A binder for this site on the phosphocarrier protein HPr from Clostridia faces two kinds of chemistry at once. The target's helices expose a nonpolar patch of flexible methionines and a valine, while the lysines beside it carry positive charges that are costly to remove from water.

The target sequence is MVSKVVKVVNAEGLHMRPAGIVAKAAKDHPECEIMMKANGKDIKAKAVMQIMAAGIKKDTEVEIIVTGENEQAVLDEFVKMFEDGFGE

The starting design, an 87-residue minibinder, is SLKMRRLLRIAVYALALLVRLKNENNPNVYVEKMTDDKTIFNIDGDRIEISYSEKESTQKRKIRRATKLLLPEDDEDYINMMKFLAQ

Modelled complex:
Amino acid sequence: MVSKVVKVVNAEGLHMRPAGIVAKAAKDHPECEIMMKANGKDIKAKAVMQIMAAGIKKDTEVEIIVTGENEQAVLDEFVKMFEDGFGE
Amino acid sequence: SLKMRRLLRIAVYALALLVRLKNENNPNVYVEKMTDDKTIFNIDGDRIEISYSEKESTQKRKIRRATKLLLPEDDEDYINMMKFLAQ
């Protein structure tokens, strides 16, 4: 289990486009459990409805928690996606 | 209610994401249209139009139908959607 806190830099927060990128990336790692903690909620990164319902806005701190095969590399991938603002 | 209408919009957008994910491996599952007034899904030939001005019960029924066409009952996204719509 590895984790890191990131801050959402997107002006519109984790809206539809970045939410889709998170969910797809998470689903591409079936060997990992990928959790996010934000706004006092525990969110499964593979669960589209949970991401959309969380109301994650710009400057929200998100703790990304990865457990499983190659967990550090998977964590690093997710951290980079958040830091890059999902190409926005 | 205003709260319920906000929840239904979130559900429609989540459903659109799920449809687009399925589209990557199935061209017959796609979002046909997405505007300020409505969203239209096409799921293996079943066309589902959700107008945001429709009664909340109608939108809920259409979202449930689209979800049942898109996902098996044991899929985590199916379960999460059905729980969300039941609140």
């Amino acid at each position: 289990m590895v984790s890191k806190v990131v801050k959402v830099v997107n002006a519109e927060g984790l809206h539809m486009r970045p939410a889709g990128i998170v969910a797809k990336a998470a689903k591409d790692h079936p060997e990992c459990e990928i959790m996010m903690k934000a706004n006092g909620k525990d969110i499964k990164a593979k669960a589209v409805m949970q991401i959309m319902a969380a109301g994650i806005k710009k400057d929200t701190e998100v703790e990304i928690i990865v457990t499983g095969e190659n967990e550090q590399a998977v964590l690093d991938e997710f951290v980079k996606m958040f830091e890059d603002g999902f190409g926005e | 209610s205003l709260k319920m209408r906000r929840l239904l919009r979130i559900a429609v957008y989540a459903l659109a994401l799920l449809v687009r994910l399925k589209n990557e491996n199935n061209p017959n599952v796609y979002v046909e249209k997405m505007t300020d007034d409505k969203t239209i899904f096409n799921i293996d030939g079943d066309r589902i139009e959700i107008s945001y001005s429709e009664k909340e019960s109608t939108q809920k029924r259409k979202i449930r139908r689209a979800t049942k066409l898109l996902l098996p009952e044991d899929d985590e996204d199916y379960i999460n959607m059905m729980k969300f719509l039941a609140q």

All structures and outcomes described here are computational predictions, and none is a laboratory measurement.

In the starting design, binder helix 1 lays Ile10, Tyr13, Ala14, Leu17 and Leu18 across target Met16, Val48, Met49 and Met52. Helix 3 also covers target Met49, and binder Glu24, Glu76 and Asp77 pair with target Lys24, Lys44 and Lys27, respectively. Every mutation is in the binder. Each mutant is built on the baseline, the best design so far, and its mutations are carried forward only if it improves on that design.

The interaction made by the A14F/L17I mutant is predicted to lose much of the baseline's strength. Binder Ala14 lies against target Met49 and Met52, and binder Leu17 reaches from target Met16 across Ala19 and Gly20 to Val48 and Met52. The mutant cannot be placed reliably on the target. A phenyl ring may not fit where a methyl group sits, although branching near the backbone at position 17 could also contribute.

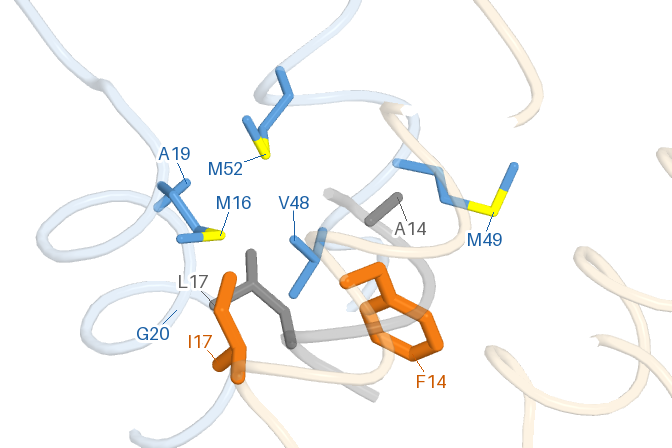
A14F and L17I, with old side chains in gray, new ones in orange, and target residues including Met16, Val48, Met49 and Met52 in blue. Only one of the repeated predictions is pictured each time, with dashes for its possible hydrogen bonds; the discussion ignores those that don't recur across predictions.

The complex between the target and the A14G/F84Y mutant is modelled as tighter than the baseline. Binder Gly14 only grazes target Val48, Met49 and Met52, while binder Tyr84 keeps the ring's contact with target Met49 and adds Ala53. Extra room beneath helix 1, broader packing by helix 3, or both could account for the gain. This mutant becomes the baseline.

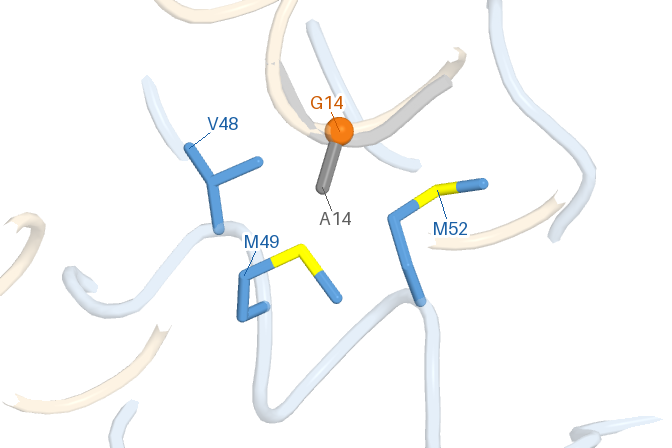
A14G beside target Val48, Met49 and Met52.

The A16V/K22L mutant's predicted binding falls far short of the baseline. Binder Ala16 just brushes target Met16, and binder Lys22 has no lasting partner on the target. No dependable complex emerges for the mutant, a result that these sparse contacts do not explain.

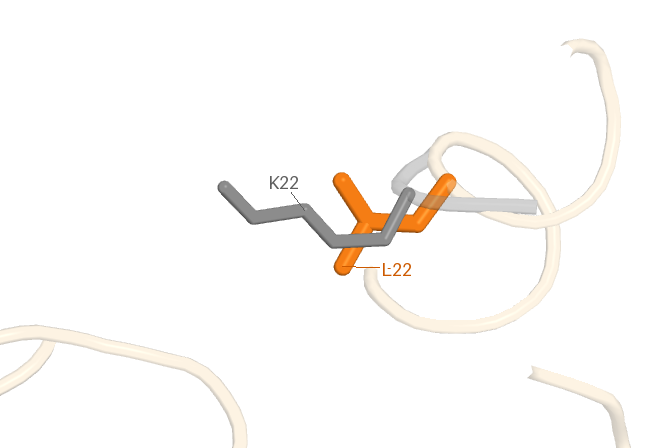
K22L, superimposed on the baseline pose, with no target residue near enough to draw.

I10N with M81L gives a much worse predicted binder. Binder Ile10 rests on target Met52, which the polar asparagine scarcely reaches, whereas binder Leu81 still covers target Met49. The hydrogen bond from binder Asp77 to the backbone of target Val48 also disappears. Lost nonpolar packing at position 10 is the likelier cause, though the mutations are not separated.

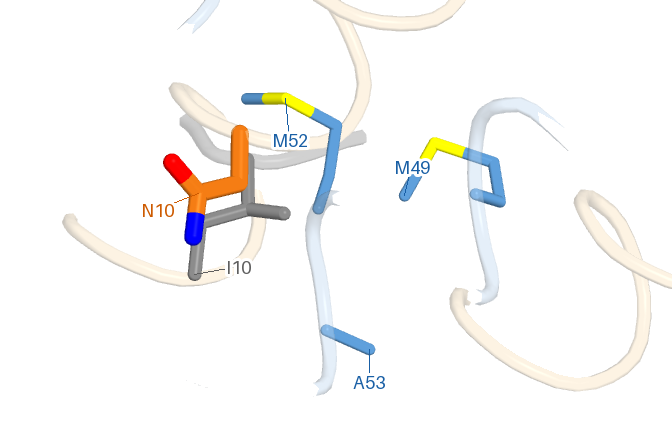
I10N near target Met49, Met52 and Ala53.

Here Y13W and L17Q sharply lower computed binding. Binder Trp13 keeps target Met16 and adds Met52, but binder Gln17 retains only Met16 from leucine's broad footprint, and the hydrogen bond to target Val48 is again lost. An amide probably sits poorly on a patch that offers little to replace its hydrogen bonds with water.

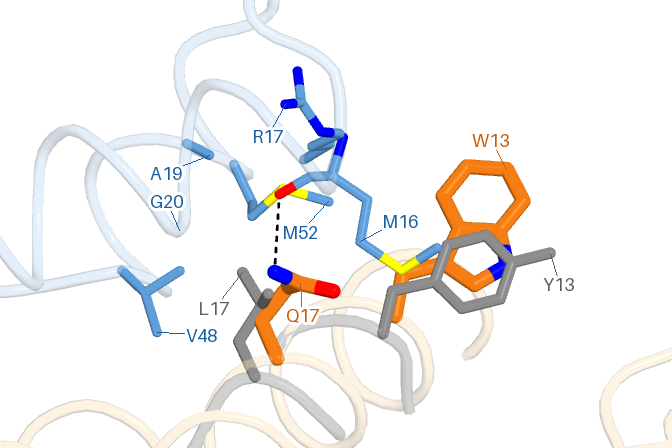
Y13W and L17Q with target Met16, Ala19, Gly20, Val48 and Met52.

Following L21R and M34F, the binder is expected to hold the target less tightly. Binder Leu21 lies along target Lys24 and Lys27, whereas arginine keeps only Lys27 and brings a like charge close to it. Binder Phe34 preserves the contact with target Met16, so repulsion is a plausible cause, together with another loss of the hydrogen bond to target Val48.

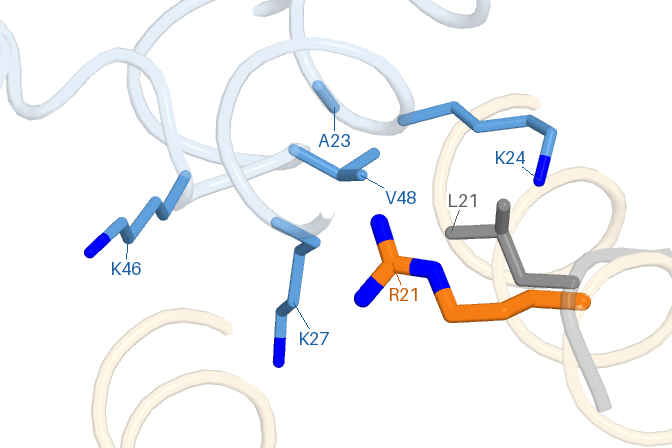
L21R among target Lys24, Lys27, Lys46 and Val48.

The modelled interaction of the L17R/M34V mutant is far weaker than the baseline's, and its position on the target is unresolved. Arginine would bring a charge into the nonpolar patch that binder Leu17 covers, while the shorter valine might no longer reach target Met16 as binder Met34 does.

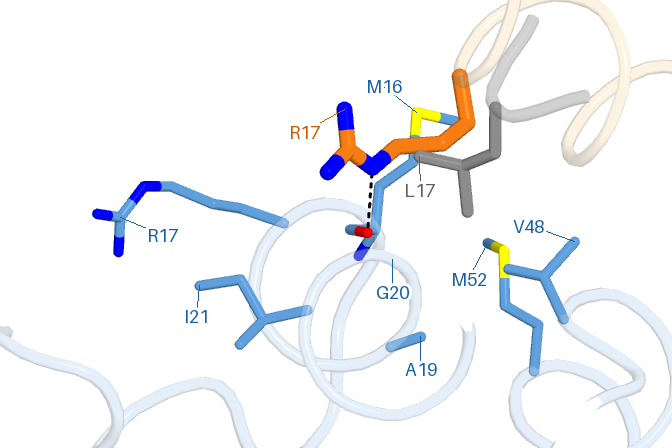
L17R with target Met16, Arg17, Gly20, Val48 and Met52.

The complex with the A16W/M81W mutant is predicted to be much looser than the baseline. Binder Ala16 sits at the edge of target Met16, and binder Met81 leans on target Met49. Either indole ring may be too bulky for its place, but there is no trustworthy bound structure to show this.

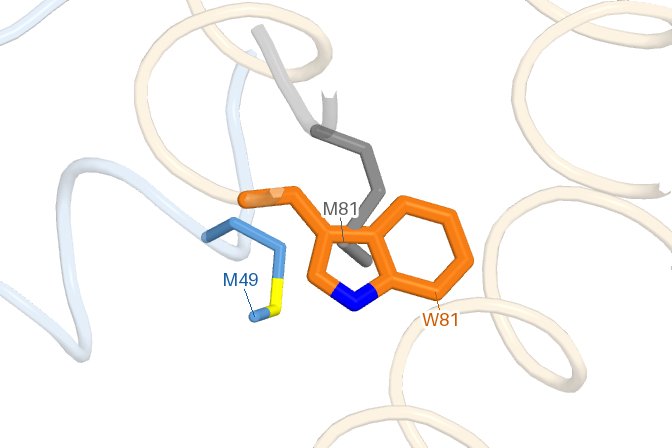
M81W beside target Met49.

In computed binding, the G14A/Y84I mutant greatly underperforms the baseline. The restored binder Ala14 makes only glancing contact with target Val48 and Met49, and binder Ile84 keeps target Met49 but gives up Ala53. Binder Leu17 also loses target Ala19, which suggests that helix 1 may be seated differently. Gly14 and Tyr84 stay in the baseline.

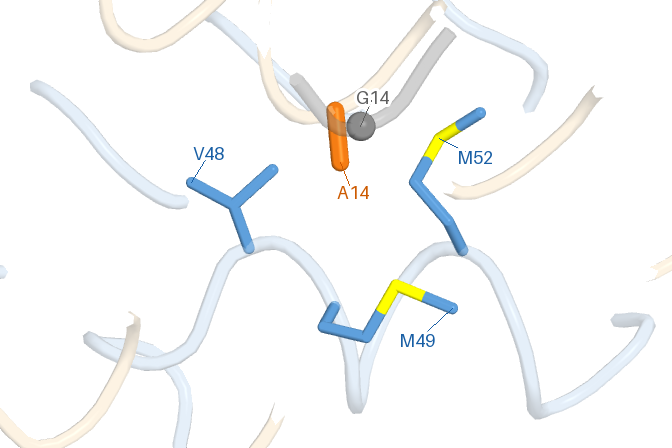
G14A facing target Val48, Met49 and Met52.

L17F with R20K makes a far poorer binder in the prediction. Binder Phe17 keeps target Gly20 and Val48 but trades Met16, Ala19 and Met52 for Ala23 and Lys24, as though the ring cannot settle where leucine does. Binder Lys20 loses arginine's faint contact with target Met16, and the hydrogen bond to target Val48 is absent.

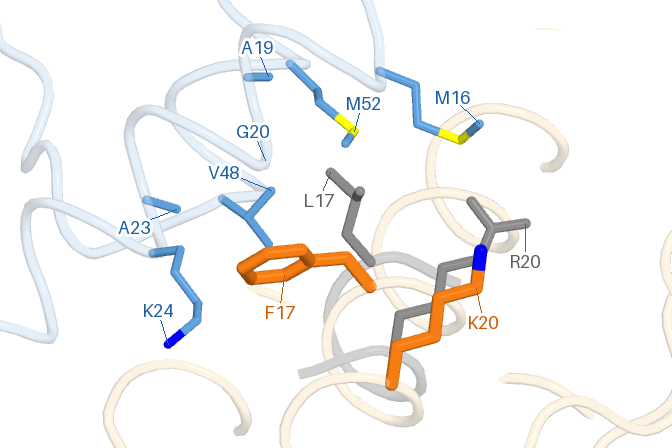
L17F and R20K with target Met16, Gly20, Ala23, Lys24, Val48 and Met52.

Here A16T and E24L keep predicted binding roughly steady. Binder Thr16 meets target Met16 more fully than alanine does, while binder Leu24 still lies against target Lys24 but cannot form glutamate's salt bridge. Either that bridge contributes little or the new packing offsets its loss. Neither mutation is retained.

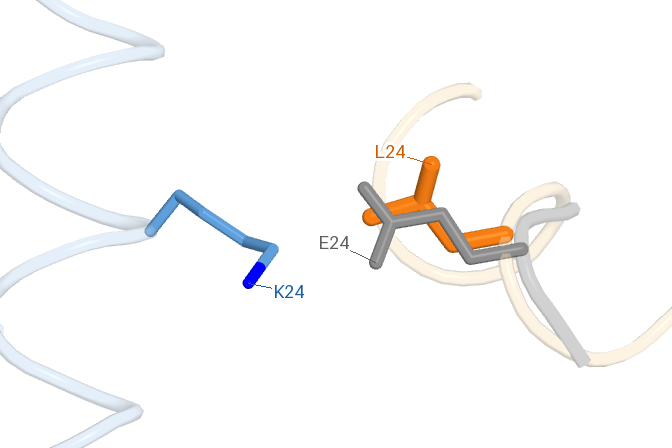
E24L next to target Lys24.

Following E76P and D77Y, the design is expected to bind much less tightly, and it finds no well-defined bound position. The mutations remove the carboxylates that pair with target Lys44 and Lys27, including the one that bonds to the backbone of target Val48. Proline may additionally disturb binder helix 3.

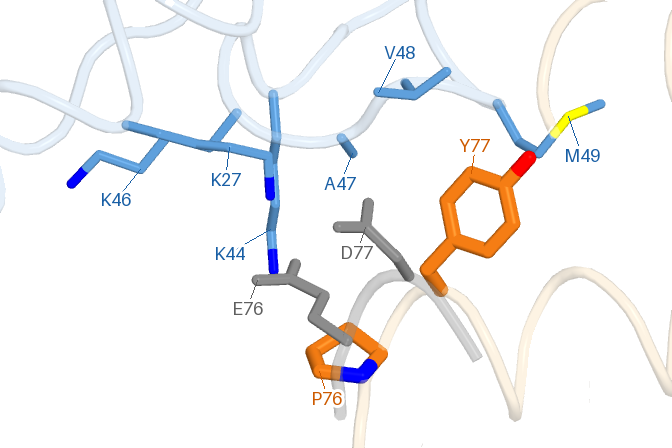
E76P and D77Y, overlaid on the baseline pose, with target Lys27, Lys44 and Val48.

The interaction made by the L17I/Y84Q mutant loses a great deal of predicted strength, leaving no reliable complex to inspect. Isoleucine is as nonpolar as binder Leu17, but its shape may fit less well between target Met16 and Val48. Glutamine, meanwhile, removes the ring that covers target Met49 and Ala53, so either mutation could be responsible.

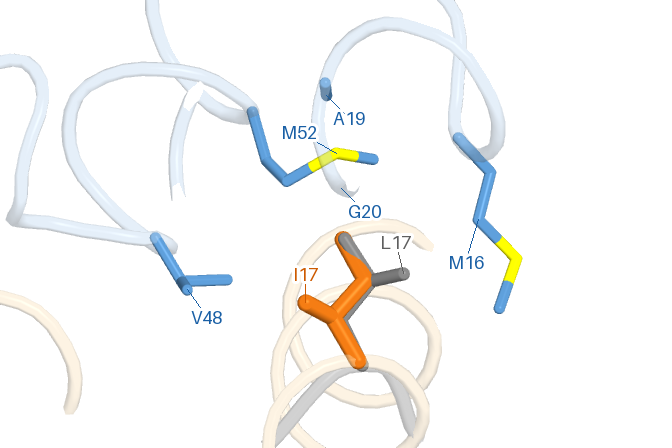
L17I, placed on the baseline pose, with target Met16, Ala19, Gly20, Val48 and Met52.

The complex with the R20A/E76N mutant is computed to hold together far less tightly than the baseline, and its geometry is uncertain. Binder Arg20 only skims target Met16, whereas binder Glu76 forms a salt bridge with target Lys44. Loss of that charge pair is the more direct explanation, although a structural role for the arginine cannot be excluded.

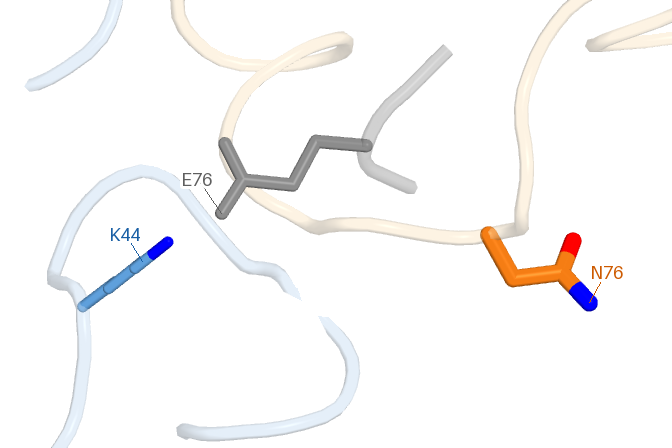
E76N, superimposed on the baseline pose, near target Lys44.

The Y13E/L17V mutant's predicted binding outperforms the baseline. Binder Glu13 still lies against target Met16, and binder Val17 keeps target Met16 and Val48 while releasing Ala19, Gly20 and Met52. This smaller footprint does not explain the gain. Valine may supply nonpolar contact with less crowding, and glutamate may suit the positive charge around the site, but neither effect is isolated. Both mutations enter the baseline.

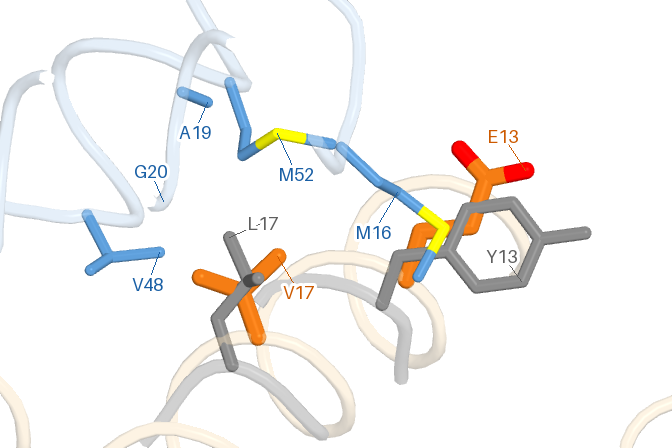
Y13E and L17V with target Met16, Ala19, Gly20, Val48 and Met52.

G14I with N80Y yields a much weaker modelled binder, with no credible placement on the target. Binder Gly14 lies close to target Val48, Met49 and Met52, where isoleucine would probably crowd the interface, in keeping with the earlier Phe14 mutant. Tyrosine also replaces the amide through which binder Asn80 hydrogen-bonds to target Gln50.

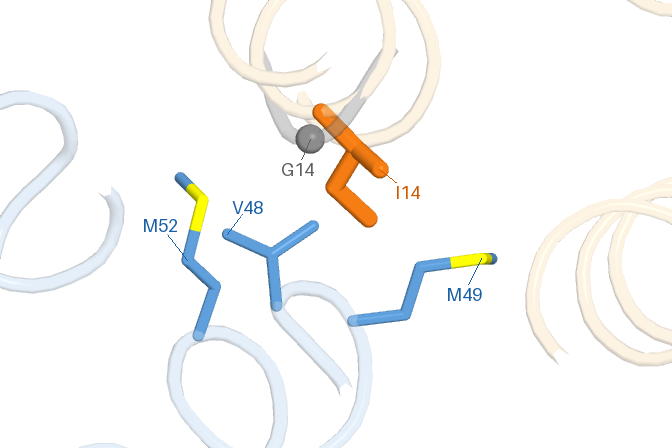
G14I opposite target Val48, Met49 and Met52.

Here K22H and Y84L leave computed binding about level. Binder position 22 stays clear of the target, and binder Leu84 loses target Ala53 and hardly meets Met49. The salt bridge to target Lys27 also goes, but binder Leu18, Glu76 and Asp77 gain contacts with target Met49, Gln50 and Ala47, respectively, which may compensate. The baseline is unchanged.

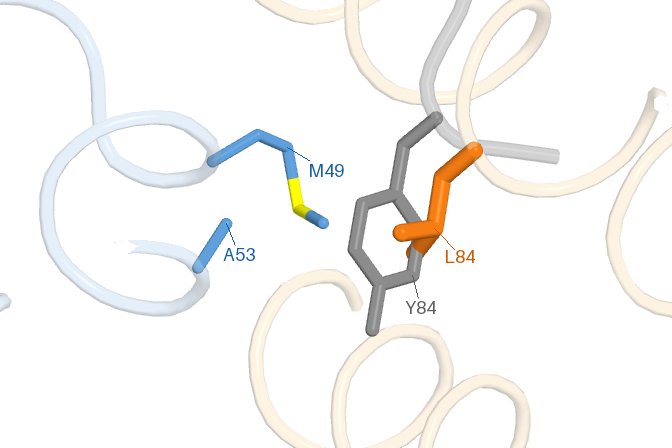
Y84L beside target Met49 and Ala53.

Following V17Q and L21W, the binder is expected to grip the target far less tightly, and no convincing complex forms. Glutamine again introduces a polar group where binder Val17 meets target Met16 and Val48. Tryptophan may also be too large for the place of binder Leu21 against target Lys24.

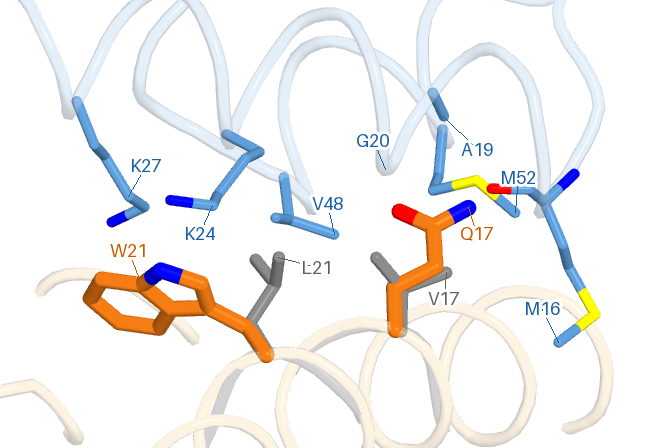
V17Q and L21W, overlaid on the baseline pose, with target Met16, Lys24, Lys27 and Val48.

The interaction made by the T39V/Y84I mutant is predicted to keep roughly the baseline's strength. Binder position 39, on strand 2, has no persistent target contact in either form, and binder Ile84 loses target Ala53 and only grazes Met49. Binder Leu18 and Glu76 again gain contacts as the bridge to target Lys27 lapses. Neither mutation is kept. Tolerance of Ile84 here hints that alanine drives the loss in G14A/Y84I, although the backgrounds differ.

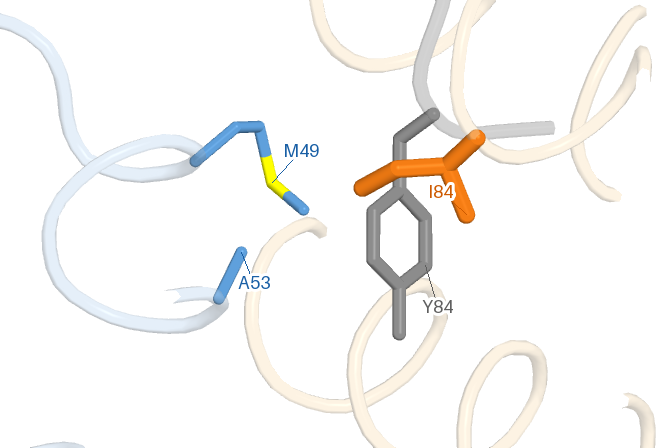
Y84I with target Met49 and Ala53.

The best design overall carries Y13E, A14G, L17V and F84Y. It has a confidently modelled interface and is predicted to bind far better than the start.

Its sequence is SLKMRRLLRIAVEGLAVLVRLKNENNPNVYVEKMTDDKTIFNIDGDRIEISYSEKESTQKRKIRRATKLLLPEDDEDYINMMKYLAQ

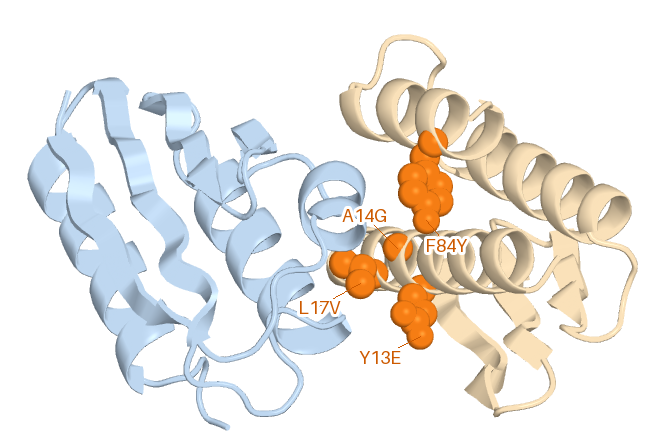
The final complex, with the target in pale blue, the binder in pale orange, and the side chains that differ from the start as orange spheres.

For this target, the predictions favor a compact nonpolar face on binder helix 1, with Ile10 on target Met52, Val17 between target Met16 and Val48, and Leu18 on target Val48. Position 14 fares best as glycine. Position 17 accommodates valine or leucine, whereas every mutant with isoleucine, phenylalanine, glutamine or arginine there is predicted to bind far more weakly. Binder Glu13 and Met34 complete the cover of target Met16, and binder Met81 and Tyr84 that of target Met49, although position 84 also accepts leucine or isoleucine in the final background.

Around this patch, the predictions favor acidic binder residues at 76 and 77, facing target Lys44, Lys27 and the Val48 backbone, with binder Asn80 bonding to target Gln50 and binder Leu21 lying along target Lys24. The charge on binder Glu24 appears more dispensable. Because the mutations come in pairs, each preference remains an inference, but the modelled results argue against polar groups at binder positions 10 and 17, added bulk at 14, tryptophan at 16, 21 or 81, and positive charge beside the target's lysines.